Substitutions in a nanobody designed against a bdelloid lipid-recognition protein

The surface covered by the binder comprised a stretch of β-strand, the loop leading out of it and a neighbouring proline-containing loop on the MD-2-related lipid-recognition domain-containing protein of Bdelloidea. The binder was a nanobody (VHH) of 124 residues. All structures were predicted by computation, and all outcomes were calculated from their interfaces rather than measured.

Target sequence: MTFNRLTLFLFFLLNLTICAAQLQHPFKQCSSRRTGEVLKASVNAPCGKEYCTFYKGTDARLEFTFKLRKKAHKVRAKVTATIGTIDHDFVLPNHDVCQLLGGCPLKIDHLYSYHNSMFVSPTYPSVKINQMRYYLIDGKGREVACVSLPVMITEKDSKP

Starting nanobody sequence: EVQLVESGGGLVQPGGSLRLSCAASRFISDDSWMYWVRQAPGKGLEWVSEIKVEDGETKYPDSVKGRFTISRDNAKNTLYLQMNSLRPEDTAVYYCAAFVLEEIGGKNYAKVYRGQGTLVTVSS

Computed backbone of the complex, before any changes:
């Protein structure tokens, strides 16, 4: 196998991606009709191959960066959880995120960072959430950005 | 909406027992979990017990396992917590809670309901 500079560069990039896959995997962009693009996502929880683990009594902090293809006004957040085969809406206390994002309208030439910090309440069940989806939605009902990840909610105490 | 009302709290000596009750304003469906949680003075909310409505499966943290028992009477729409061998560190406001998966107007929601709480004081 002959390696040229381009082949070595692509091989290096592939290996670098594998070394950092923990933070990118298992995140996915969701919504086929989104008007923006998510460039980076992370969460402060341990993630394996199949899901990230949210421990009861801790804060789960999700962050993503995104950019827009269309100007967006009145941006609000929405969170849904797939439990079994059914999607359920979580009612957020503060869904207006314009101030968090630096003011609306959001502009095409800007890179934005969204943060969601959720206390993993002891009153949440110990279940697998097959897909937890974080949406940003503008005043026209357009989905600006959507990030999903599988989540397991559990207790820390598993020692024999 | 569901309203949860706790009762049965009070003052008890160490080693004593209490039974807490939680009345729900309407039937809690099988797609739900019910809980007892507590908050000691100056502390955060601590999980005490969980019951899955569908099958009655229960869970407890090590701090109360063997001393506390959660149970439910579907006919009376009432949740119970039997607390035995009580200790001063069990002193807290105890809350009844429910995590409910429900359909409203053709949409599915995940909602948490919590009562106002009942005070349990364990002191000699």
């Amino acid at each position: 196998m002959t390696f040229n500079r381009l082949t070595l560069f692509l091989f290096f990039l592939l290996n670098l991606t594998i070394c950092a896959a923990q933070l990118q995997h298992p995140f996915k962009q969701c919504s086929s009709r989104r008007t923006g693009e998510v460039l980076k996502a992370s969460v402060n929880a341990p993630c394996g191959k199949e899901y990230c683990t949210f421990y009861k009594g801790t804060d789960a902090r999700l962050e993503f960066t995104f950019k827009l293809r269309k100007k967006a006004h009145k941006v609000r957040a929405k969170v849904t959880a797939t439990i079994g085969t059914i999607d359920h809406d979580f009612v957020l206390p503060n869904h207006d995120v314009c101030q968090l994002l630096g003011g609306c309208p959001l502009k095409i030439d800007h890179l934005y960072s969204y943060h969601n910090s959720m206390f993993v309440s002891p009153t949440y069940p110990s279940v697998k959430i097959n897909q937890m989806r974080y949406y940003l939605i503008d005043g026209k009902g357009r989905e600006v950005a959507c990030v999903s990840l599988p989540v397991m909610i559990t207790e820390k105490d598993s020692k024999p | 909406e569901v309203q949860l009302v706790e009762s049965g709290g009070g003052l008890v000596q160490p080693g004593g027992s209490l039974r807490l009750s939680c009345a729900a304003s309407r039937f809690i469906s099988d797609d739900s979990w019910m809980y007892w949680v507590r908050q000691a003075p100056g502390k955060g909310l601590e999980w005490v017990s969980e019951i899955k409505v569908e099958d009655g499966e229960t869970k407890y943290p090590d701090s109360v396992k063997g001393r506390f028992t959660i149970s439910r009477d579907n006919a009376k729409n009432t949740l119970y917590l039997q607390m035995n061998s009580l200790r001063p560190e069990d002193t807290a406001v105890y809350y009844c809670a429910a995590f409910v998966l429900e359909e409203i107007g053709g949409k599915n929601y995940a909602k948490v309901y919590r009562g106002q709480g009942t005070l349990v004081t364990v002191s000699s």

Numbering is sequential along each chain and follows no antibody scheme. In the starting model, nanobody residues W33 and Y35 of CDR1, V37, L45 and W47 of the framework, and A97, F99 and V112 of CDR3 gathered around the target loop from P122 to V127. Other CDR3 residues lay along the target segment from I83 to F90.

With Y109L in CDR3, the nanobody was predicted to bind about as well as the starting design, which was retained. The tyrosine had rested against target D89, whereas the leucine only grazed H88 and D89. The aromatic ring therefore seemed to contribute little.

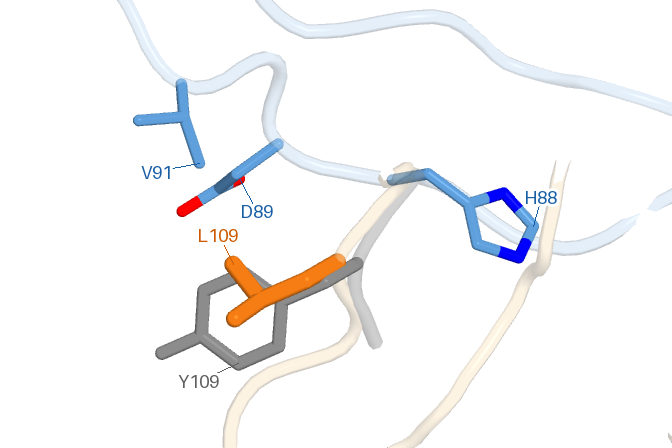
Y109L near target H88, D89 and V91, with the old side chain in gray, the new one in orange and target residues in blue. Throughout, dashed lines are the polar contacts of just the one model drawn; the discussion ignores those that don't recur across predictions.

The L101I variant, also in CDR3, was computed to bind less well than the starting design. Leucine had lain against target I83 and H88, and the variant could not be placed reliably on the target. Isoleucine is equally large but branches closer to the backbone, suggesting that shape mattered here as well as hydrophobicity.

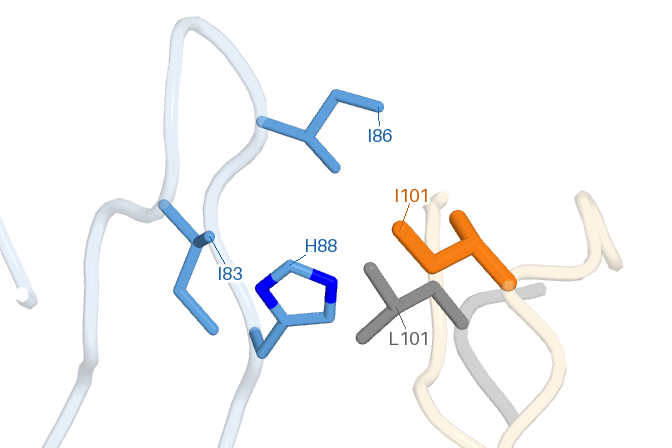
L101I with target I83, I86 and H88.

For W33M in CDR1, predicted binding deteriorated sharply relative to the starting design. The tryptophan had covered target P125 and V127, but no dependable binding arrangement emerged with methionine. Flat aromatic rings stack well on proline, and a thin, flexible chain was probably a poor replacement for that surface.

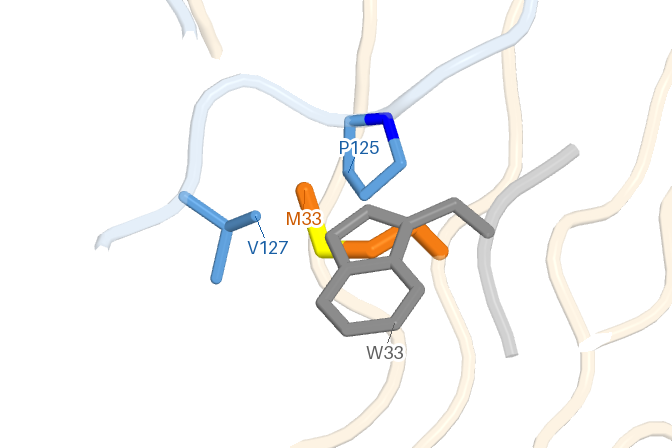
W33M with target P125 and V127.

In silico, F99W in CDR3 lowered the expected affinity. Phenylalanine had nestled against target F90, Y124 and P125, linking two loops of the site. The variant's position on the target was uncertain, but the larger indole may have been difficult to accommodate among these rings.

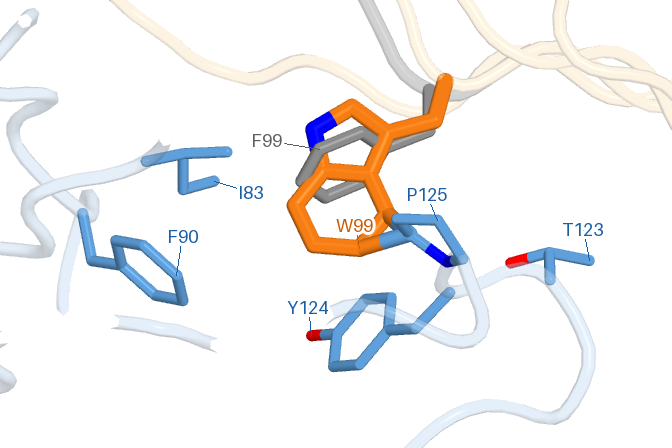
F99W with target I83, F90, T123, Y124 and P125.

With F99L, the nanobody was predicted to bind far less avidly than the starting design. No convincing complex was obtained, so the leucine's contacts could not be assessed. Although hydrophobic, leucine lacks the flat face that phenylalanine had presented to target F90, Y124 and P125, which may explain why it fared worse than tryptophan.

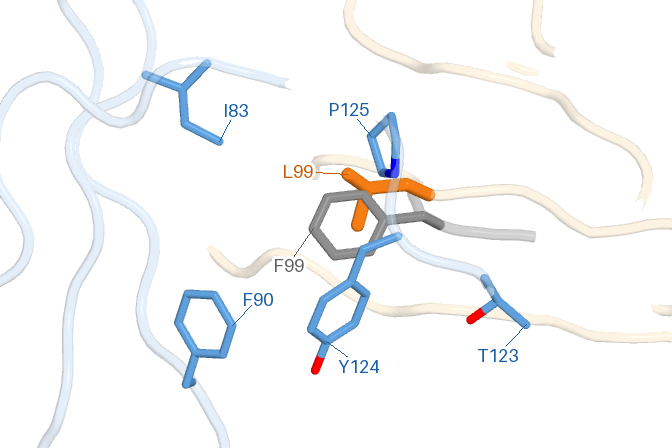
F99L with target I83, F90, T123, Y124 and P125.

The Y109Q variant was computed to bind about as well as the starting design and was not carried forward. Like leucine, glutamine replaced the tyrosine's packing against target D89 with a glancing approach to H88 and D89. Elsewhere, nanobody Y35 gained a hydrogen bond to the backbone of target Y124, and nanobody K59 settled against target S126, without evident net benefit. Position 109 appeared to accept both polar and nonpolar side chains.

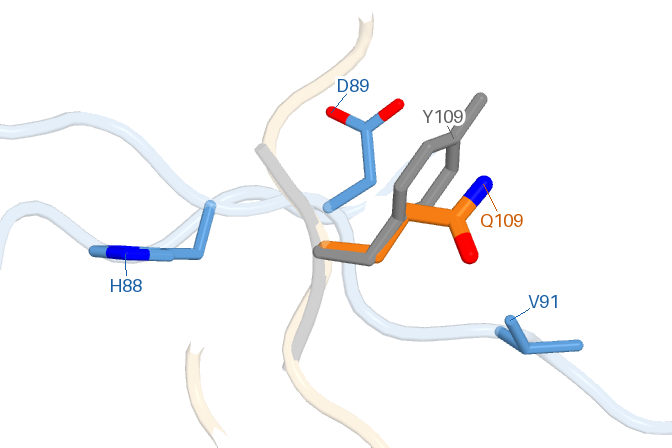
Y109Q with target H88, D89 and V91.

For F99T, predicted binding fell far below that of the starting design, and the modelling did not settle on a credible complex. Threonine is small, polar and β-branched. It presumably could not fill the space that phenylalanine had occupied beside target F90, Y124 and P125.

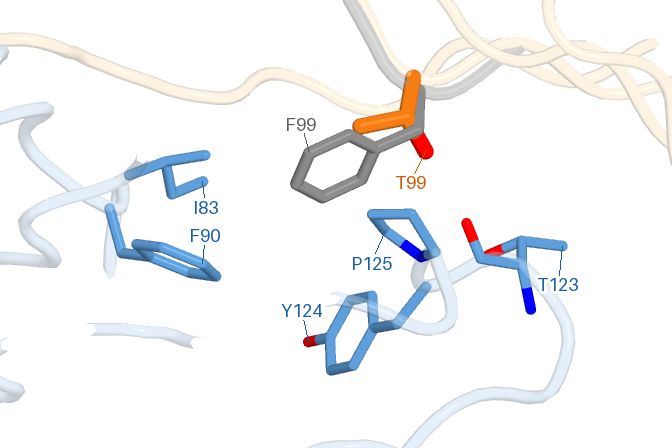
F99T superimposed on the earlier design's pose, with target I83, F90, T123, Y124 and P125.

In silico, K59G in CDR2 combined with V112Q in CDR3 greatly reduced the expected affinity. The lysine had only brushed target S126, while the valine had leaned on target Y124. The variant had no reliable placement. Glycine may have loosened the backbone, or glutamine may have fitted poorly, but the effects of the two substitutions could not be separated.

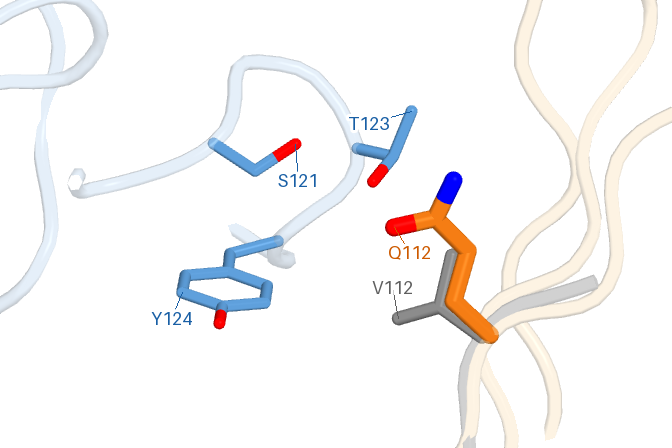
V112Q superimposed on the earlier design's pose, with target S121, T123 and Y124.

With V112D, the nanobody was predicted to bind more avidly, and this variant became the best design so far. Aspartate sat against target Y124 as valine had. Nanobody Y35 lost its packing against that tyrosine, nanobody E50 lost its salt bridge to target K56, and nanobody D62 no longer lay near the like-charged target D157. Relief of that repulsion may have helped, but these mixed changes did not clearly explain the gain.

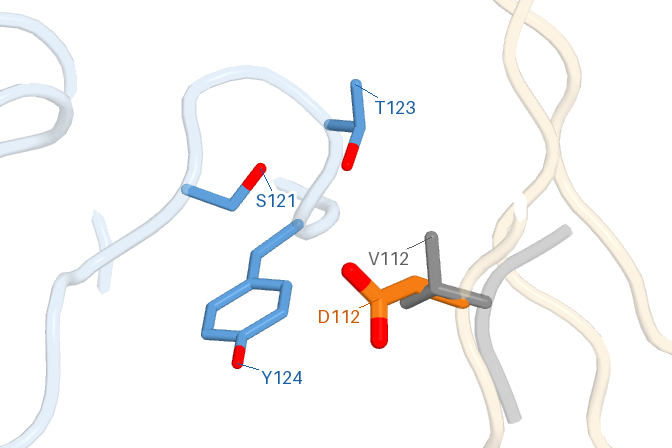
V112D with target S121, T123 and Y124.

The K107Y variant, in CDR3, was computed to bind less well than the V112D design from which it was made. Lysine had formed a salt bridge with target D89, despite lying near the positive charge of target K78. Tyrosine made no consistent contact with the target, suggesting that the salt bridge had been worth more than the nearby repulsion cost.

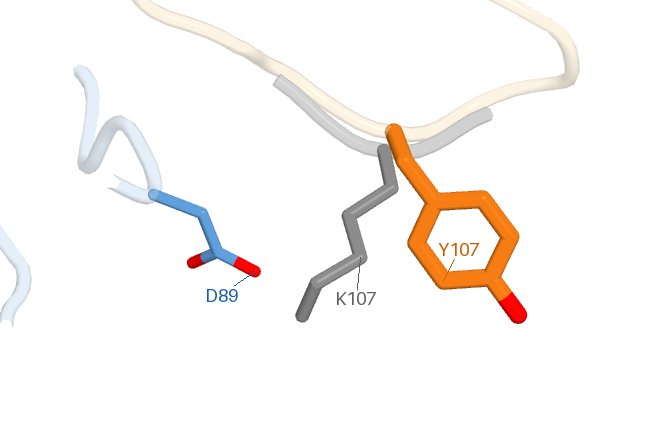
K107Y with target D89.

For W33L, predicted binding declined steeply relative to the best design so far. In that design the tryptophan rested on target P125, whereas the leucine variant could not be positioned with confidence. Together with the methionine result, this suggested that hydrophobicity alone was insufficient and that the breadth of the indole ring mattered.

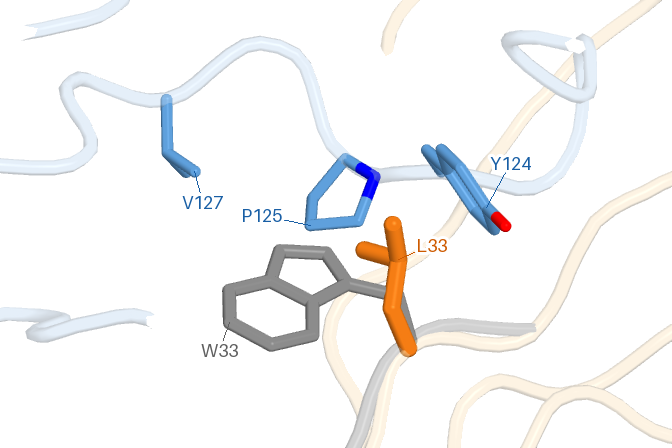
W33L superimposed on the earlier design's pose, with target Y124, P125 and V127.

In silico, E57S in CDR2 combined with E103K in CDR3 raised the expected affinity, and both joined V112D in the best design so far. Neither position touched the target consistently before or after the change, but a salt bridge appeared between nanobody K59 and target E155. A more positive nanobody may have better suited a site bearing the acidic D87, D89 and E155. Neither substitution was tested alone, so the gain could be assigned only to the pair.

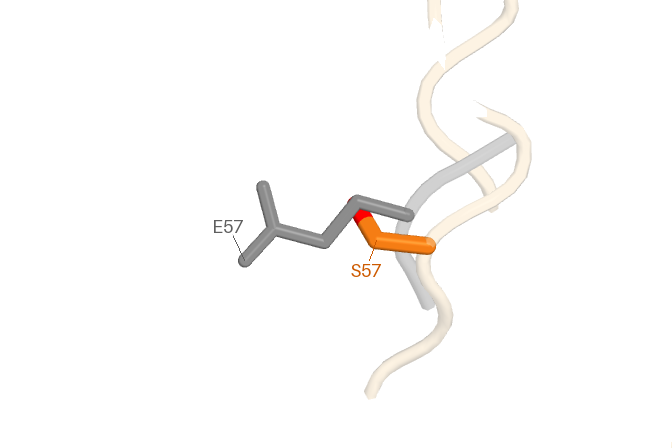
E57S, with no target residue close enough to be drawn.

With N108R in CDR3, the nanobody was predicted to bind less avidly than the best design so far. Arginine preserved the asparagine's packing against target I86 and H88 and its main-chain hydrogen bond with target D89. The salt bridge from nanobody K59 to target E155 disappeared, but the contacts at position 108 itself offered no explanation for the decline.

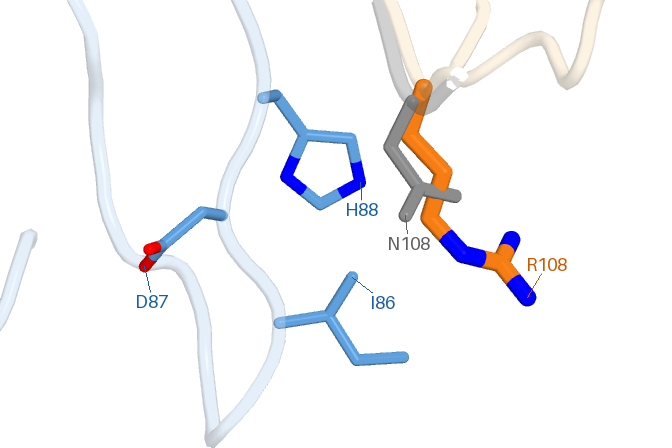
N108R with target I86, D87 and H88.

The K107R variant was computed to bind about as well as the best design so far, and lysine was retained. Arginine kept the salt bridge to target D89 while coming close to the like-charged target K78, and nanobody K59 again lost its bridge to target E155. Set beside the tyrosine result, this suggested that a positive charge at position 107 mattered more than which residue supplied it.

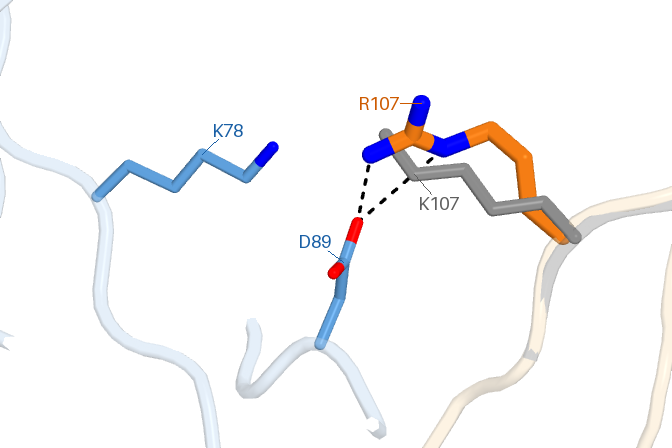
K107R with target K78 and D89.

For K111L in CDR3, predicted binding improved, and the substitution was added to the best design so far. Lysine and leucine each made only marginal contact with target V91, so direct contacts did not account for the gain. An uncharged side chain may have been better suited to the neighbourhood of that valine, or may have steadied CDR3. The salt bridge from nanobody K59 to target E155 was lost here too, indicating that it was dispensable.

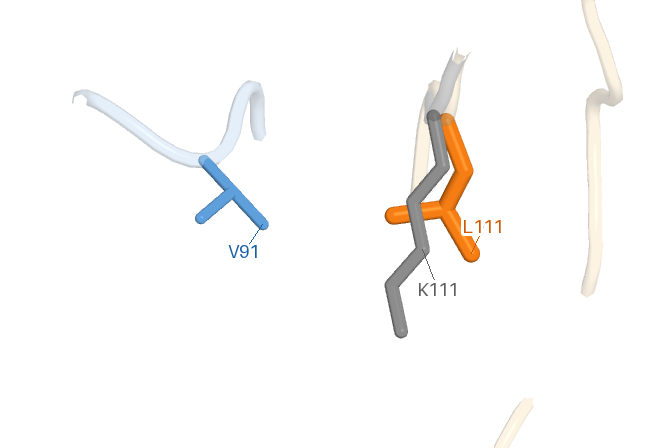
K111L with target V91.

In silico, A97Y combined with D112N, both in CDR3, put the expected affinity far below that of the best design so far. The alanine had fitted against target T123, while the aspartate by this stage only skimmed T123 and Y124. No trustworthy complex was obtained for the variant. A bulky tyrosine could have crowded the target loop, but removal of the charge at position 112 could also have been responsible.

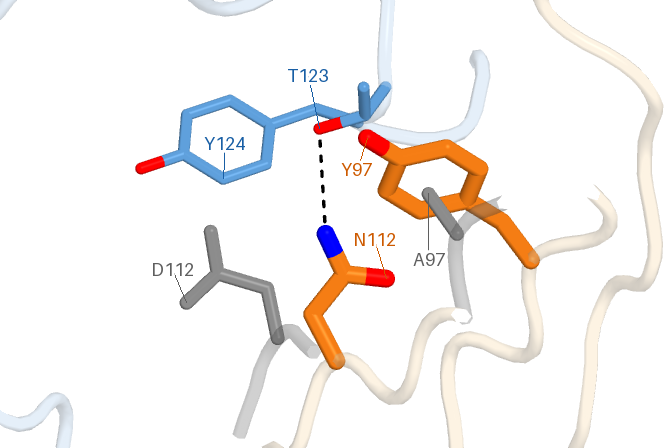
A97Y and D112N with target T123 and Y124.

With F99V, the nanobody was predicted to bind far less avidly than the best design so far, and its placement on the target was unresolved. Valine probably could not reach across target F90, Y124 and P125 as phenylalanine had. Because valine is a nonpolar counterpart of threonine, the similar outcomes of the two pointed to loss of the ring, more than polarity, as the cause.

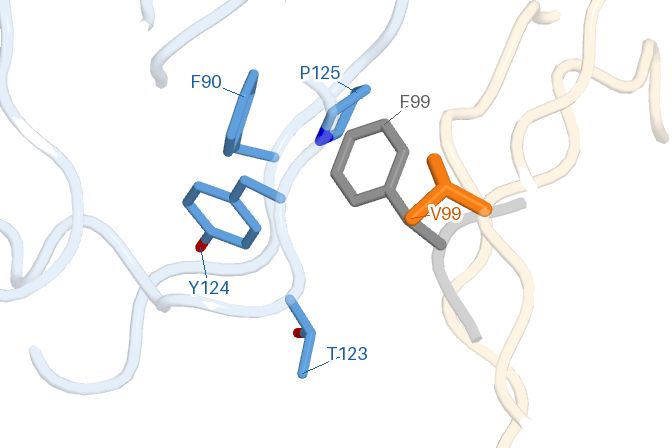
F99V with target F90, T123, Y124 and P125.

The best design overall carried E57S, E103K, K111L and V112D. Its predicted binding was far better than that of the starting design, and its interface was modelled with moderate confidence.

Final nanobody sequence: EVQLVESGGGLVQPGGSLRLSCAASRFISDDSWMYWVRQAPGKGLEWVSEIKVEDGSTKYPDSVKGRFTISRDNAKNTLYLQMNSLRPEDTAVYYCAAFVLEKIGGKNYALDYRGQGTLVTVSS

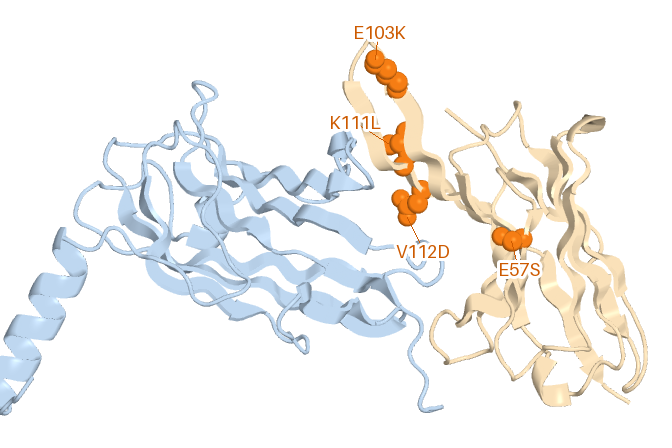
The final complex, with the target in pale blue, the nanobody in pale orange and side chains that differ from the start as orange spheres.

Taken together, the predictions favored a binder that met target P125 and its neighbours with aromatic rings. Tryptophan was preferred at nanobody position 33, over target P125 and V127, and phenylalanine at position 99, against target F90, Y124 and P125. Smaller nonaromatic residues were very costly at both positions, and the larger tryptophan was also unfavorable at 99. Nanobody Y35, V37, L45, W47 and A97 completed the surface around this target loop, although none was varied alone.

Along the target strand, the predictions favored leucine over isoleucine at nanobody position 101, beside target I83 and H88, and asparagine over arginine at position 108. Target D89 was held by main-chain hydrogen bonds from nanobody N108 and A110 and by a positive side chain at position 107, where lysine or arginine served and tyrosine was unfavorable. Position 109 tolerated both replacements tried.

The predicted gains came from more peripheral nanobody positions: leucine at 111, aspartate at 112, and serine at 57 together with lysine at 103. The pairings of K59G with V112Q and of A97Y with D112N were strongly disfavored. For this target, the predictions thus favored preserving the size and shape of W33, F99 and L101, keeping a positive charge opposite target D89, and adjusting charge and polarity around the edge of the interface.